# Substitutions in a nanobody against a STAS/SEC14 domain protein

The target was a STAS/SEC14 domain-containing protein from Cystobacterineae, and the sequence used may represent one domain of it. The binding site was a largely helical surface together with a neighbouring strand and loops, and it mixed hydrophobic, polar and charged side chains.

Target sequence: MAGQPLYTSDHIDIRHEADEGWLYVDWKGYQSVEMVKAGCEEMLRQLTRLGLAKVLNDNTHVTGIWVGAAAWLASSWFPRMRNAGMRHFAWIQSPARLSYVSATTTVQQMDPEMAVLFDDAEAARAWLRAQP

The binder was a nanobody (VHH) of 119 residues.

Starting sequence: QWQLVESGGGLVQAGGSLRLSCTASGFTFSIYDVGWYRQTAGNEREWVAFIFRDGSTVYADSVKGRFTISRDNAKNTVYLQMNSLKPEDTAVYYCAAQAAEGGVFRAYWGQGTPVTVSS

In silico complex, binder last:
Amino acid sequence: MAGQPLYTSDHIDIRHEADEGWLYVDWKGYQSVEMVKAGCEEMLRQLTRLGLAKVLNDNTHVTGIWVGAAAWLASSWFPRMRNAGMRHFAWIQSPARLSYVSATTTVQQMDPEMAVLFDDAEAARAWLRAQP
Amino acid sequence: QWQLVESGGGLVQAGGSLRLSCTASGFTFSIYDVGWYRQTAGNEREWVAFIFRDGSTVYADSVKGRFTISRDNAKNTVYLQMNSLKPEDTAVYYCAAQAAEGGVFRAYWGQGTPVTVSS
């Protein structure tokens, strides 16, 4: 089931997969630091509005290097998501090496349980379903 | 038990060079991706360079052309050759070895080696 669209743009789509009870986020193509920050603020807005605790963040189609956002994500955005009620964040990795470095640099600057990286979308979905 | 030790930091004049080393013990370094990071007082750690287990490398824009990351798996060591140093490169430099373990990302950090670049 494709889920209910919440936000659509050139670089990010956000859907509510209501049957699963989570926010599904599909990042599309090249991402700059500014594009990452803007998309993340929209994710926070939608998560807060719907009161969801679970996010499935999909970087399968992401390219570009946005490692300049890593510190902001780890020290500002992720804590704000937690304060808004997020409990579980499943992160499907990009196969693009520079985007992979950007994601891993973010994750290693924060509590290991804040976000879990996956290289397989079905593994990510199964893990997220298993969370309370 | 595992350990990462950075060495090779020190005081150097602008335009000079330093070679940092990160040596691992207690685990097989060759199956990990390794990054160099740096931190100034009151700021968050900044990514500098990354070497994948297959030997490929990527660099932050601020250091491209001046820094070279390399690995010697026989010595369980990763190096950061830093050339054309600038006062802005002054920081404590850390290495981190990392891999996903059961879907959970884990990093092993060293204690850091200070680098001061005087003008």
């Amino acid at each position: 089931m494709a889920g209910q669209p919440l936000y659509t743009s050139d670089h990010i789509d956000i859907r509510h997969e209501a049957d699963e009870g989570w926010l599904y986020v599909d990042w599309k193509g090249y991402q700059s630091v500014e594009m990452v920050k803007a998309g993340c603020e929209e994710m926070l807005r939608q998560l807060t509005r719907l009161g969801l605790a679970k996010v499935l963040n999909d970087n399968t189609h992401v390219t570009g290097i946005w490692v300049g956002a890593a510190a902001w994500l780890a020290s500002s955005w992720f804590p704000r998501m937690r304060n808004a009620g997020m409990r579980h964040f499943a992160w499907i990795q990009s196969p693009a090496r520079l985007s992979y470095v950007s994601a891993t640099t973010t994750v290693q600057q924060m509590d290991p349980e804040m976000a879990v990286l996956f290289d397989d979308a079905e593994a990510a979905r199964a893990w997220l379903r298993a969370q309370p | 038990q595992w350990q990462l030790v950075e060495s090779g930091g020190g005081l150097v004049q602008a335009g000079g060079s330093l070679r940092l080393s990160c040596t691992a013990s207690g685990f097989t370094f060759s199956i990990y991706d390794v990054g160099w990071y740096r931190q100034t007082a009151g700021n968050e750690r900044e990514w500098v360079a990354f070497i994948f287990r297959d030997g490929s490398t990527v660099y932050a824009d601020s250091v491209k052309g001046r820094f070279t990351i390399s690995r010697d798996n026989a010595k369980n060591t990763v190096y950061l050759q830093m050339n054309s140093l600038k006062p802005e490169d002054t920081a404590v430099y850390y290495c981190a070895a990392q891999a996903a373990e059961g879907g959970v990302f884990r990093a092993y950090w060293g204690q850091g080696t200070p680098v001061t670049v005087s003008s």

Residues are numbered sequentially along each chain, without an antibody numbering scheme. All structures were computer models, and the effects on binding were predicted from them rather than measured.

In the starting model, the binder's CDR2 met the target helix carrying Arg97, Leu98, Tyr100 and Val101, while CDR3 reached target Thr104, Gln108 and Leu117. The framework also took part: binder Trp47 lay against target Ile65, Val67 and Val101, and binder Tyr37 and Trp109 both met target Gln108. Each design was made from the baseline, meaning the best design up to that point, and was compared with it.

Design 1. F52Y+V58I, both in CDR2, had a negative predicted effect. In the baseline, binder Phe52 rested against target Arg97 and Tyr100, and binder Val58 against target Leu98. The substitutions were conservative, adding a hydroxyl to the ring and a carbon to the branched side chain, yet the variant could not be placed reliably on the target. Crowding at either position was possible, but the two changes could not be judged separately. The starting sequence remained the baseline.

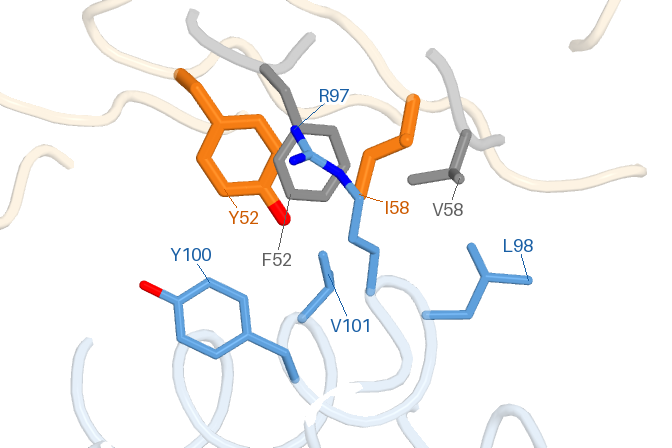
F52Y+V58I beside target Arg97, Leu98, Tyr100 and Val101, with the old side chains in gray, the new ones in orange and the target residues in blue. Throughout, dashed lines are the polar contacts of just the one model drawn; the text goes by what most predictions agree on, which may be fewer bonds.

Design 2. With D54S in CDR2, predicted affinity was lower. Binder Asp54 had formed a salt bridge with target Arg97. Serine can make hydrogen bonds, but it is shorter and uncharged, so loss of the charge pairing was a likely cause. The modelled complex was too uncertain to show what the serine did, and the aspartate was kept.

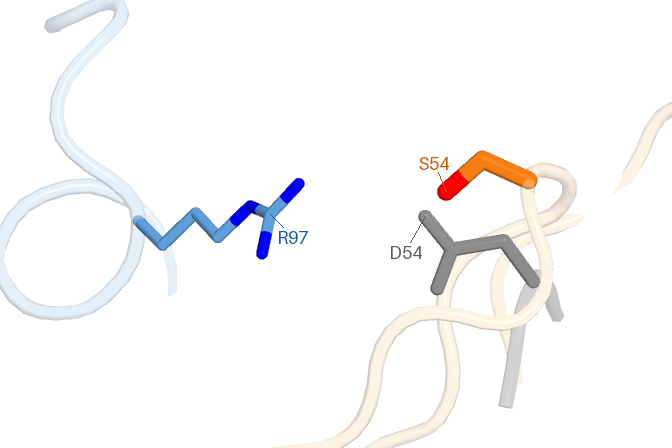
The binder's D54S substitution with target Arg97.

Design 3. F52V+F105N, in CDR2 and CDR3 respectively, was expected to hurt binding. Binder Phe52 had contacted target Arg97 and Tyr100, while binder Phe105 had lain against target Thr104 and Leu117. Exchanging these rings for a small branched side chain and a polar amide presumably removed nonpolar contact in separate parts of the site. No dependable binding geometry emerged, and this design alone could not apportion the loss. Neither substitution was carried forward.

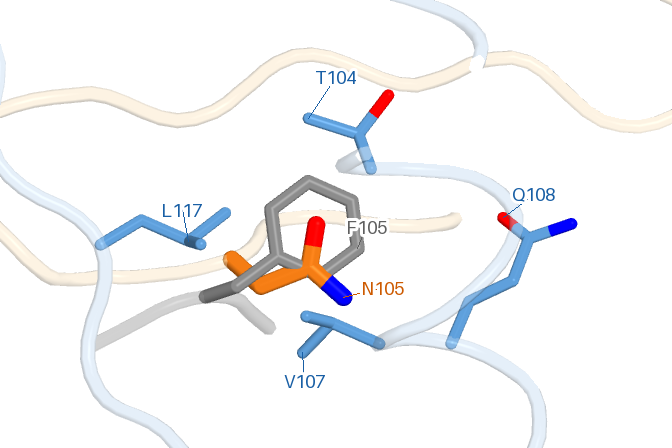
The F105N substitution with target Thr104, Val107, Gln108 and Leu117.

Design 4. D54L in CDR2 was expected to reduce affinity and was dropped. Leucine branches much as aspartate does, but it has no carboxylate to continue the salt bridge with target Arg97. Its own contacts could not be assigned with confidence. Since a small polar residue and a hydrophobic one had both fallen short, the negative charge appeared to be the useful property here.

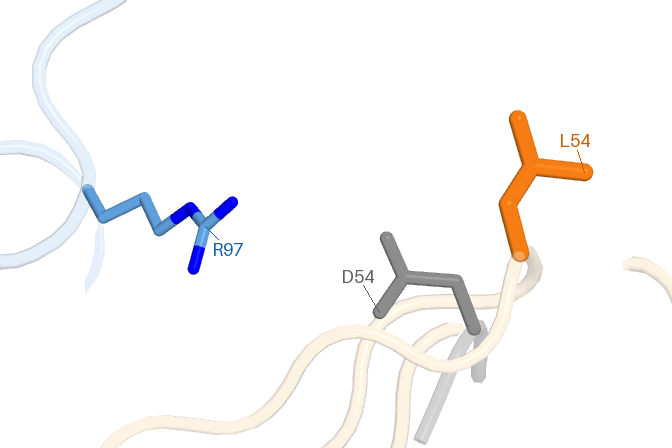
Target Arg97 and the D54L substitution in the binder.

Design 5. The predicted effect of F50P, at the start of CDR2, was negative. Binder Phe50 had made hydrophobic contact with target Val101, and the proline variant gave no trustworthy arrangement to compare with it. Proline removes the aromatic ring, restricts the backbone and lacks the amide hydrogen used in strand pairing. Either lost contact or a disturbed nanobody strand could therefore have been responsible. Phe50 stayed.

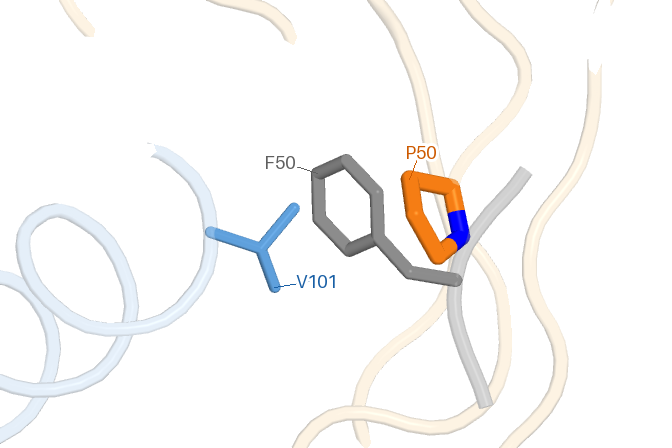
F50P shown with target Val101.

Design 6. F52V on its own lowered predicted affinity, leaving the baseline unchanged. Valine is hydrophobic, but it lacks the reach and flat face that binder Phe52 had presented to target Arg97 and Tyr100. An aromatic ring suits both a guanidinium group and another ring, which may explain the preference, although the variant's placement was uncertain. This result also showed that F52V was unfavorable without F105N, so design 3 said little about the asparagine.

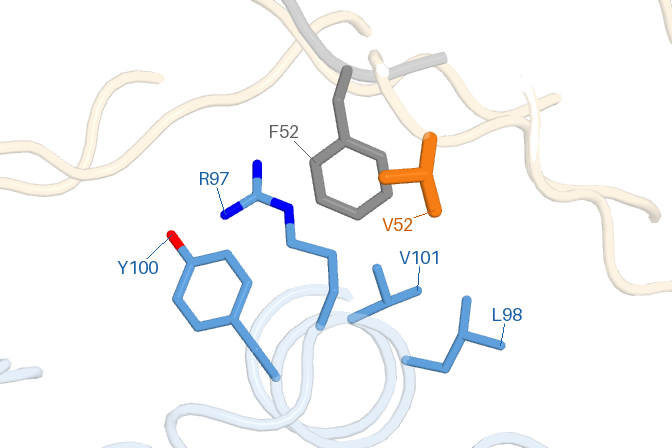
F52V with target Arg97, Leu98, Tyr100 and Val101.

Design 7. D54K in CDR2 was expected to hurt binding and was not retained. It replaced the acidic partner of target Arg97 with a positive side chain, removing the salt bridge and possibly adding repulsion. No reliable complex was obtained to confirm this. Serine, leucine and lysine differ widely, and the simplest reading of their shared outcome was that none could supply the charge of binder Asp54.

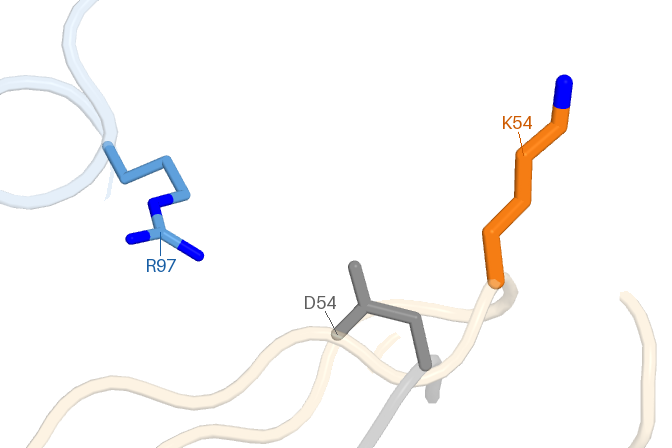
The D54K substitution drawn with target Arg97.

Design 8. A100F in CDR3 was expected to enhance affinity. Binder Ala100 had made no consistent contact with the target, whereas the new Phe100 lay against target Gln93, Tyr100, Leu117, Phe118 and Asp119. The ring thus spanned the space between the helix and the neighbouring strand. The gain probably came from covering surface that a methyl group could not reach, at a position with no established interaction to lose. This design became the baseline.

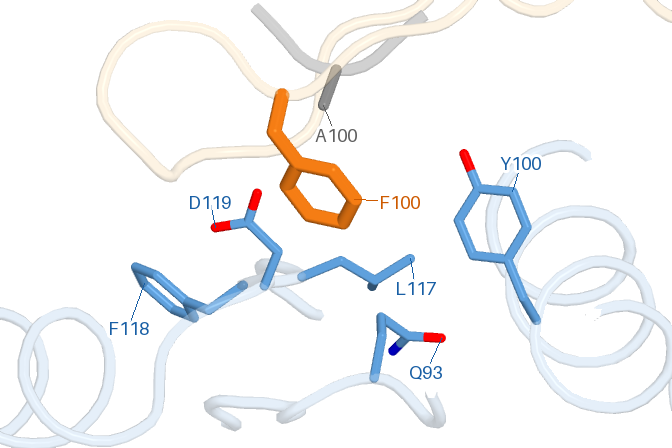
A100F in the binder among target Gln93, Tyr100, Leu117, Phe118 and Asp119.

Design 9. Predicted affinity was higher with F105L in CDR3. Like the phenylalanine before it, binder Leu105 contacted target Thr104 and Leu117, and its main chain was hydrogen-bonded to that of Leu117. The differences appeared nearby: binder Asp33 gained a hydrogen bond to target Tyr100, and binder Gln98 settled against target Thr104. The smaller, more flexible leucine may have preserved the hydrophobic contact while letting its neighbours fit more closely. F105L joined A100F in the baseline.

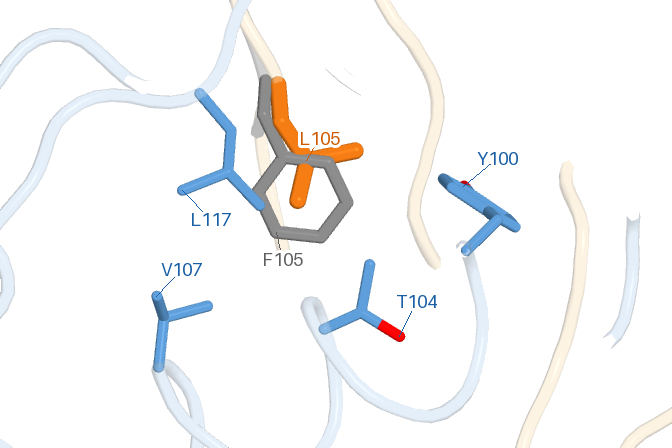
F105L with target Tyr100, Thr104, Val107 and Leu117.

Design 10. D33F in CDR1 had a strongly negative predicted effect. The hydrogen bond from binder Asp33 to target Tyr100 gave way to nonpolar contact between the new ring and that tyrosine, and binder Gln98 lost its hydrogen bond to target Thr104. One interpretation was that phenylalanine was too bulky beside a tyrosine already contacted by binder Phe52 and Phe100. The lost bonds alone did not establish the cause. The substitution was discarded.

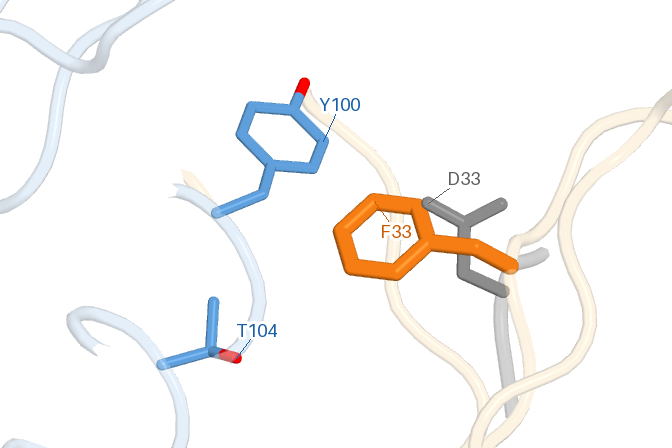
D33F shown with target Tyr100 and Thr104.

Design 11. V104R in CDR3 left predicted affinity essentially unchanged. Binder Val104 had rested on target Val116 and Phe118, and arginine contacted the same residues. Its aliphatic stem could plausibly stand in for valine while the charged tip remained exposed to solvent. With no clear advantage to the change, the baseline kept valine.

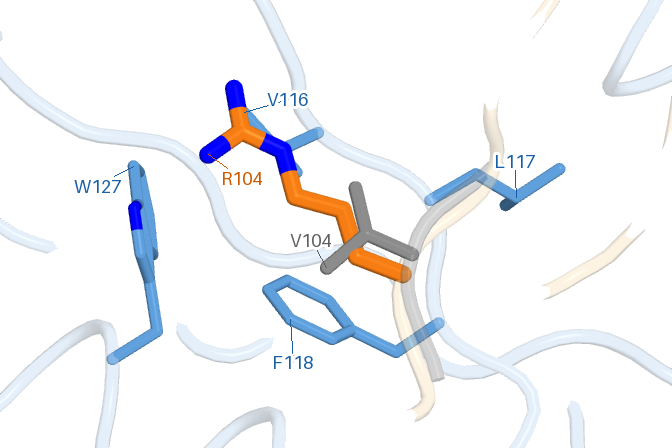
V104R with target Val116, Leu117, Phe118 and Trp127.

Design 12. The predicted effect of V104A was neutral. Alanine still contacted target Phe118 but no longer reached target Val116, and binder Leu105 lost its contact with target Thr104. That alanine, valine and arginine performed alike suggested that this side chain contributed little, despite lying at the interface. The baseline was again unchanged.

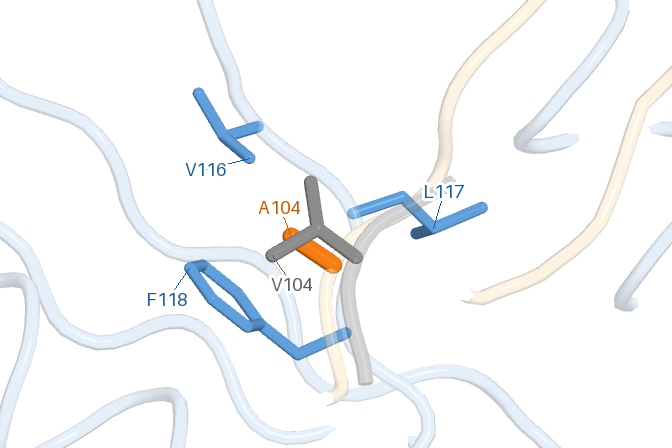
V104A beside target Val116, Leu117 and Phe118.

Design 13. F52E in CDR2 was expected to reduce affinity. In the baseline model, binder Phe52 contacted target Arg97, Tyr100 and Val101, whereas glutamate kept only the contact with Arg97. An acid near an arginine might look attractive, but no salt bridge appeared for the new residue. Together with F52V, this suggested that the position needed a broad aromatic surface against the helix. Phe52 was retained.

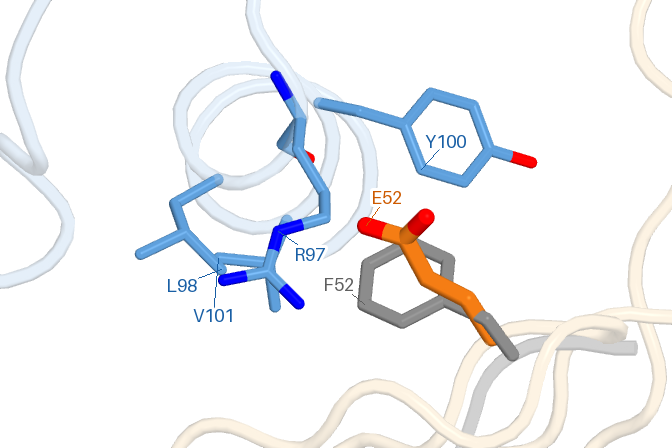
F52E with target Arg97, Leu98, Tyr100 and Val101.

Design 14. With Q98H+F100A, both in CDR3, predicted affinity was much lower. Binder Gln98 had hydrogen-bonded to target Tyr100 and Thr104, and histidine only grazed them. Returning binder Phe100 to alanine gave up its broad contact across helix and strand, leaving a marginal touch on target Asp119. Binder Leu105 picked up target Gln93, Phe118 and Asp119, as though moving into the vacated space, but left target Thr104. The hydrogen bond from binder Asp33 to target Tyr100 also disappeared, as did the contact of binder Trp47 with target Val67. Design 8 made loss of the ring a likely contributor, but the histidine's share was not isolated. Neither change was kept.

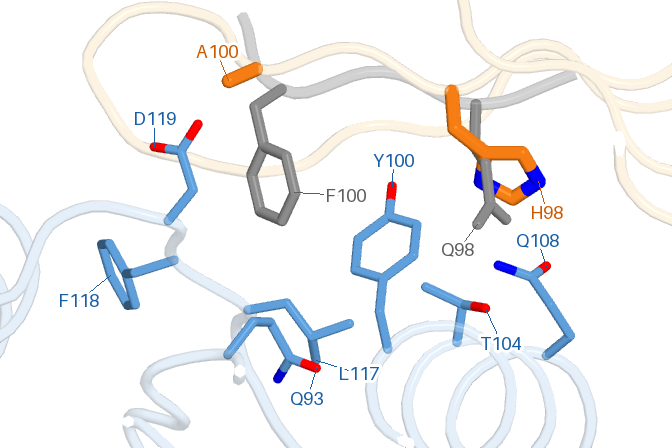
Q98H+F100A with target Gln93, Tyr100, Thr104, Gln108, Leu117, Phe118 and Asp119.

Design 15. D33G in CDR1 had a negative predicted effect and was set aside. Binder Asp33 had been hydrogen-bonded to target Tyr100, while glycine made no lasting contact with the target. Removing the side chain may have left a gap or made the loop more mobile. The penalty was smaller than that of phenylalanine, suggesting that excess bulk was the greater problem at this position.

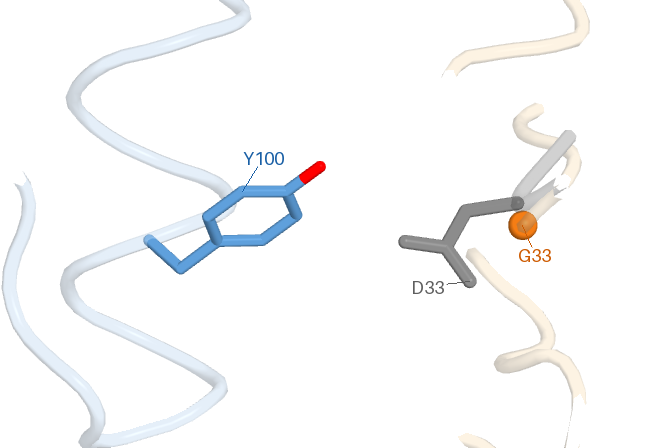
The binder's D33G substitution with target Tyr100.

Design 16. D33V+S56G, in CDR1 and CDR2 respectively, was expected to enhance affinity greatly. Binder Asp33 had hydrogen-bonded to target Tyr100 and binder Ser56 to target Arg97, and each replacement only brushed the former partner. The new contacts were in the framework: binder Tyr37 gained a hydrogen bond to target Thr105, binder Arg45 met target Gln108, and binder Trp47 reached target Leu98. In exchange, binder Trp47 left target Thr105, binder Phe50 left target Tyr100, and binder Gln98 lost its hydrogen bond to target Thr104. These exchanges did not readily explain so large a gain. Valine may have avoided the cost of partly burying a charge while keeping a moderate size, or glycine may have eased the CDR2 turn, but neither was tested alone. Both entered the baseline.

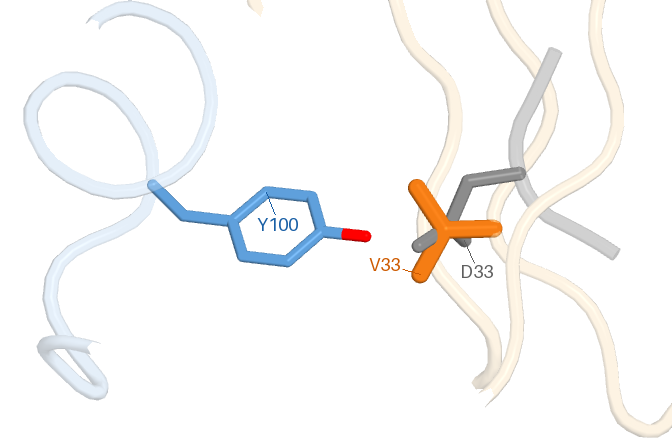
The D33V substitution with target Tyr100.

Design 17. T57D in CDR2 lowered predicted affinity. Threonine and aspartate each made only glancing contact with target Arg97, so the added charge found no salt bridge. Elsewhere, binder Phe50 regained contact with target Tyr100, while binder Trp47 lost target Val67 and Leu98. The local contacts did not explain the result, although an indirect loosening around binder Trp47 was possible. The baseline kept threonine.

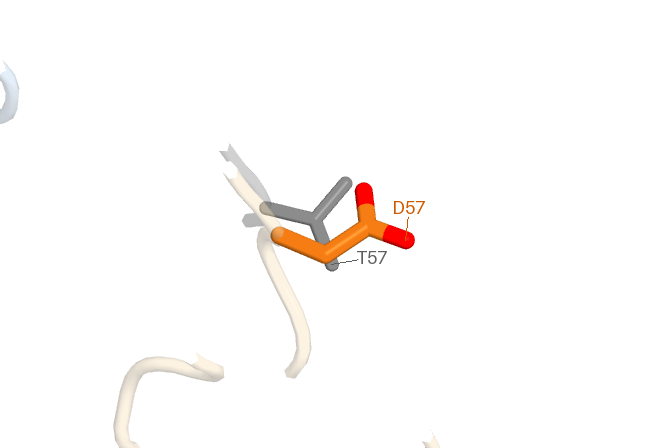
The T57D substitution, with no target residue near enough to be drawn.

Design 18. V58A in CDR2 was expected to hurt binding severely. Binder Val58 had sat against target Arg97 and Leu98, whereas alanine scarcely reached Leu98, and the nanobody shifted on the target. Binder Tyr37 lost its hydrogen bond to target Thr105 and its contact with target Gln108, and binder Glu44 moved from target Gln109 to Ala71. New contacts of binder Phe50 with target Ile65 and of binder Phe52 with target Leu98 evidently did not compensate. Although small, the valine appeared to help hold the whole binding face in register. The substitution was rejected.

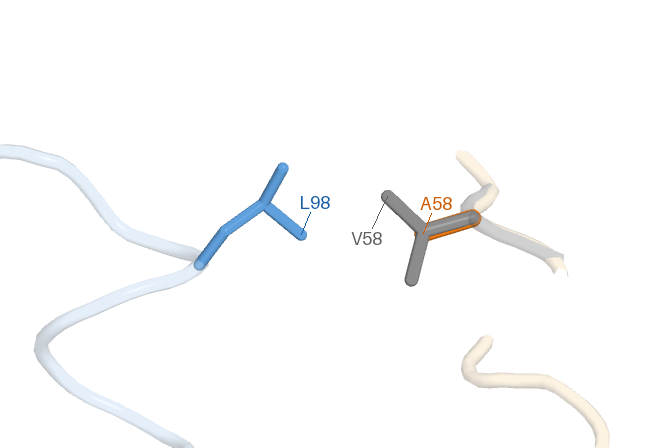
V58A with target Leu98, the old binder superimposed on the new binding orientation.

The best design overall was design 16, which carried D33V+S56G+A100F+F105L relative to the start. Its predicted affinity was much higher than that of the starting nanobody, and its interface was modelled with confidence.

Final sequence: QWQLVESGGGLVQAGGSLRLSCTASGFTFSIYVVGWYRQTAGNEREWVAFIFRDGGTVYADSVKGRFTISRDNAKNTVYLQMNSLKPEDTAVYYCAAQAFEGGVLRAYWGQGTPVTVSS

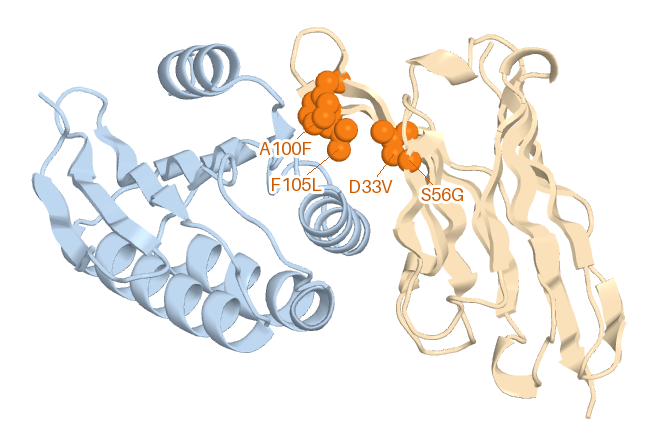
The whole final complex, with the target in pale blue, the binder in pale orange and the side chains that differ from the start as orange spheres.

Taken together, the predictions favored a binder that held the target helix with CDR2 and reached the neighbouring strand with CDR3. In CDR2, this meant an acidic Asp54 paired with target Arg97, an aromatic Phe52 against target Arg97 and Tyr100, and a branched hydrophobic Val58 against target Arg97 and Leu98. Binder Phe50 on target Val101 was also preferred, though only proline was compared with it. The framework residues Tyr37, Glu44, Arg45, Trp47 and Trp109 completed the modelled interface, but were never varied.

In CDR3, the predictions favored a large aromatic residue at binder position 100, between target Tyr100 and Phe118, and leucine over phenylalanine at binder position 105. The main chains of binder Gly103 and Leu105 were hydrogen-bonded to those of target Asp119 and Leu117, and binder Gln98 offered a polar partner to target Tyr100. Binder position 104 tolerated both a small and a long charged side chain. Outside CDR3, valine at binder position 33 and glycine at 56 were favored as a pair.

The predictions argued against removing the binder's charge at position 54, replacing the ring at 52 with valine or glutamate, or shrinking the side chain at 58 or 100. They also disfavored proline at 50, aspartate at 57, and either a bulky ring or glycine at 33.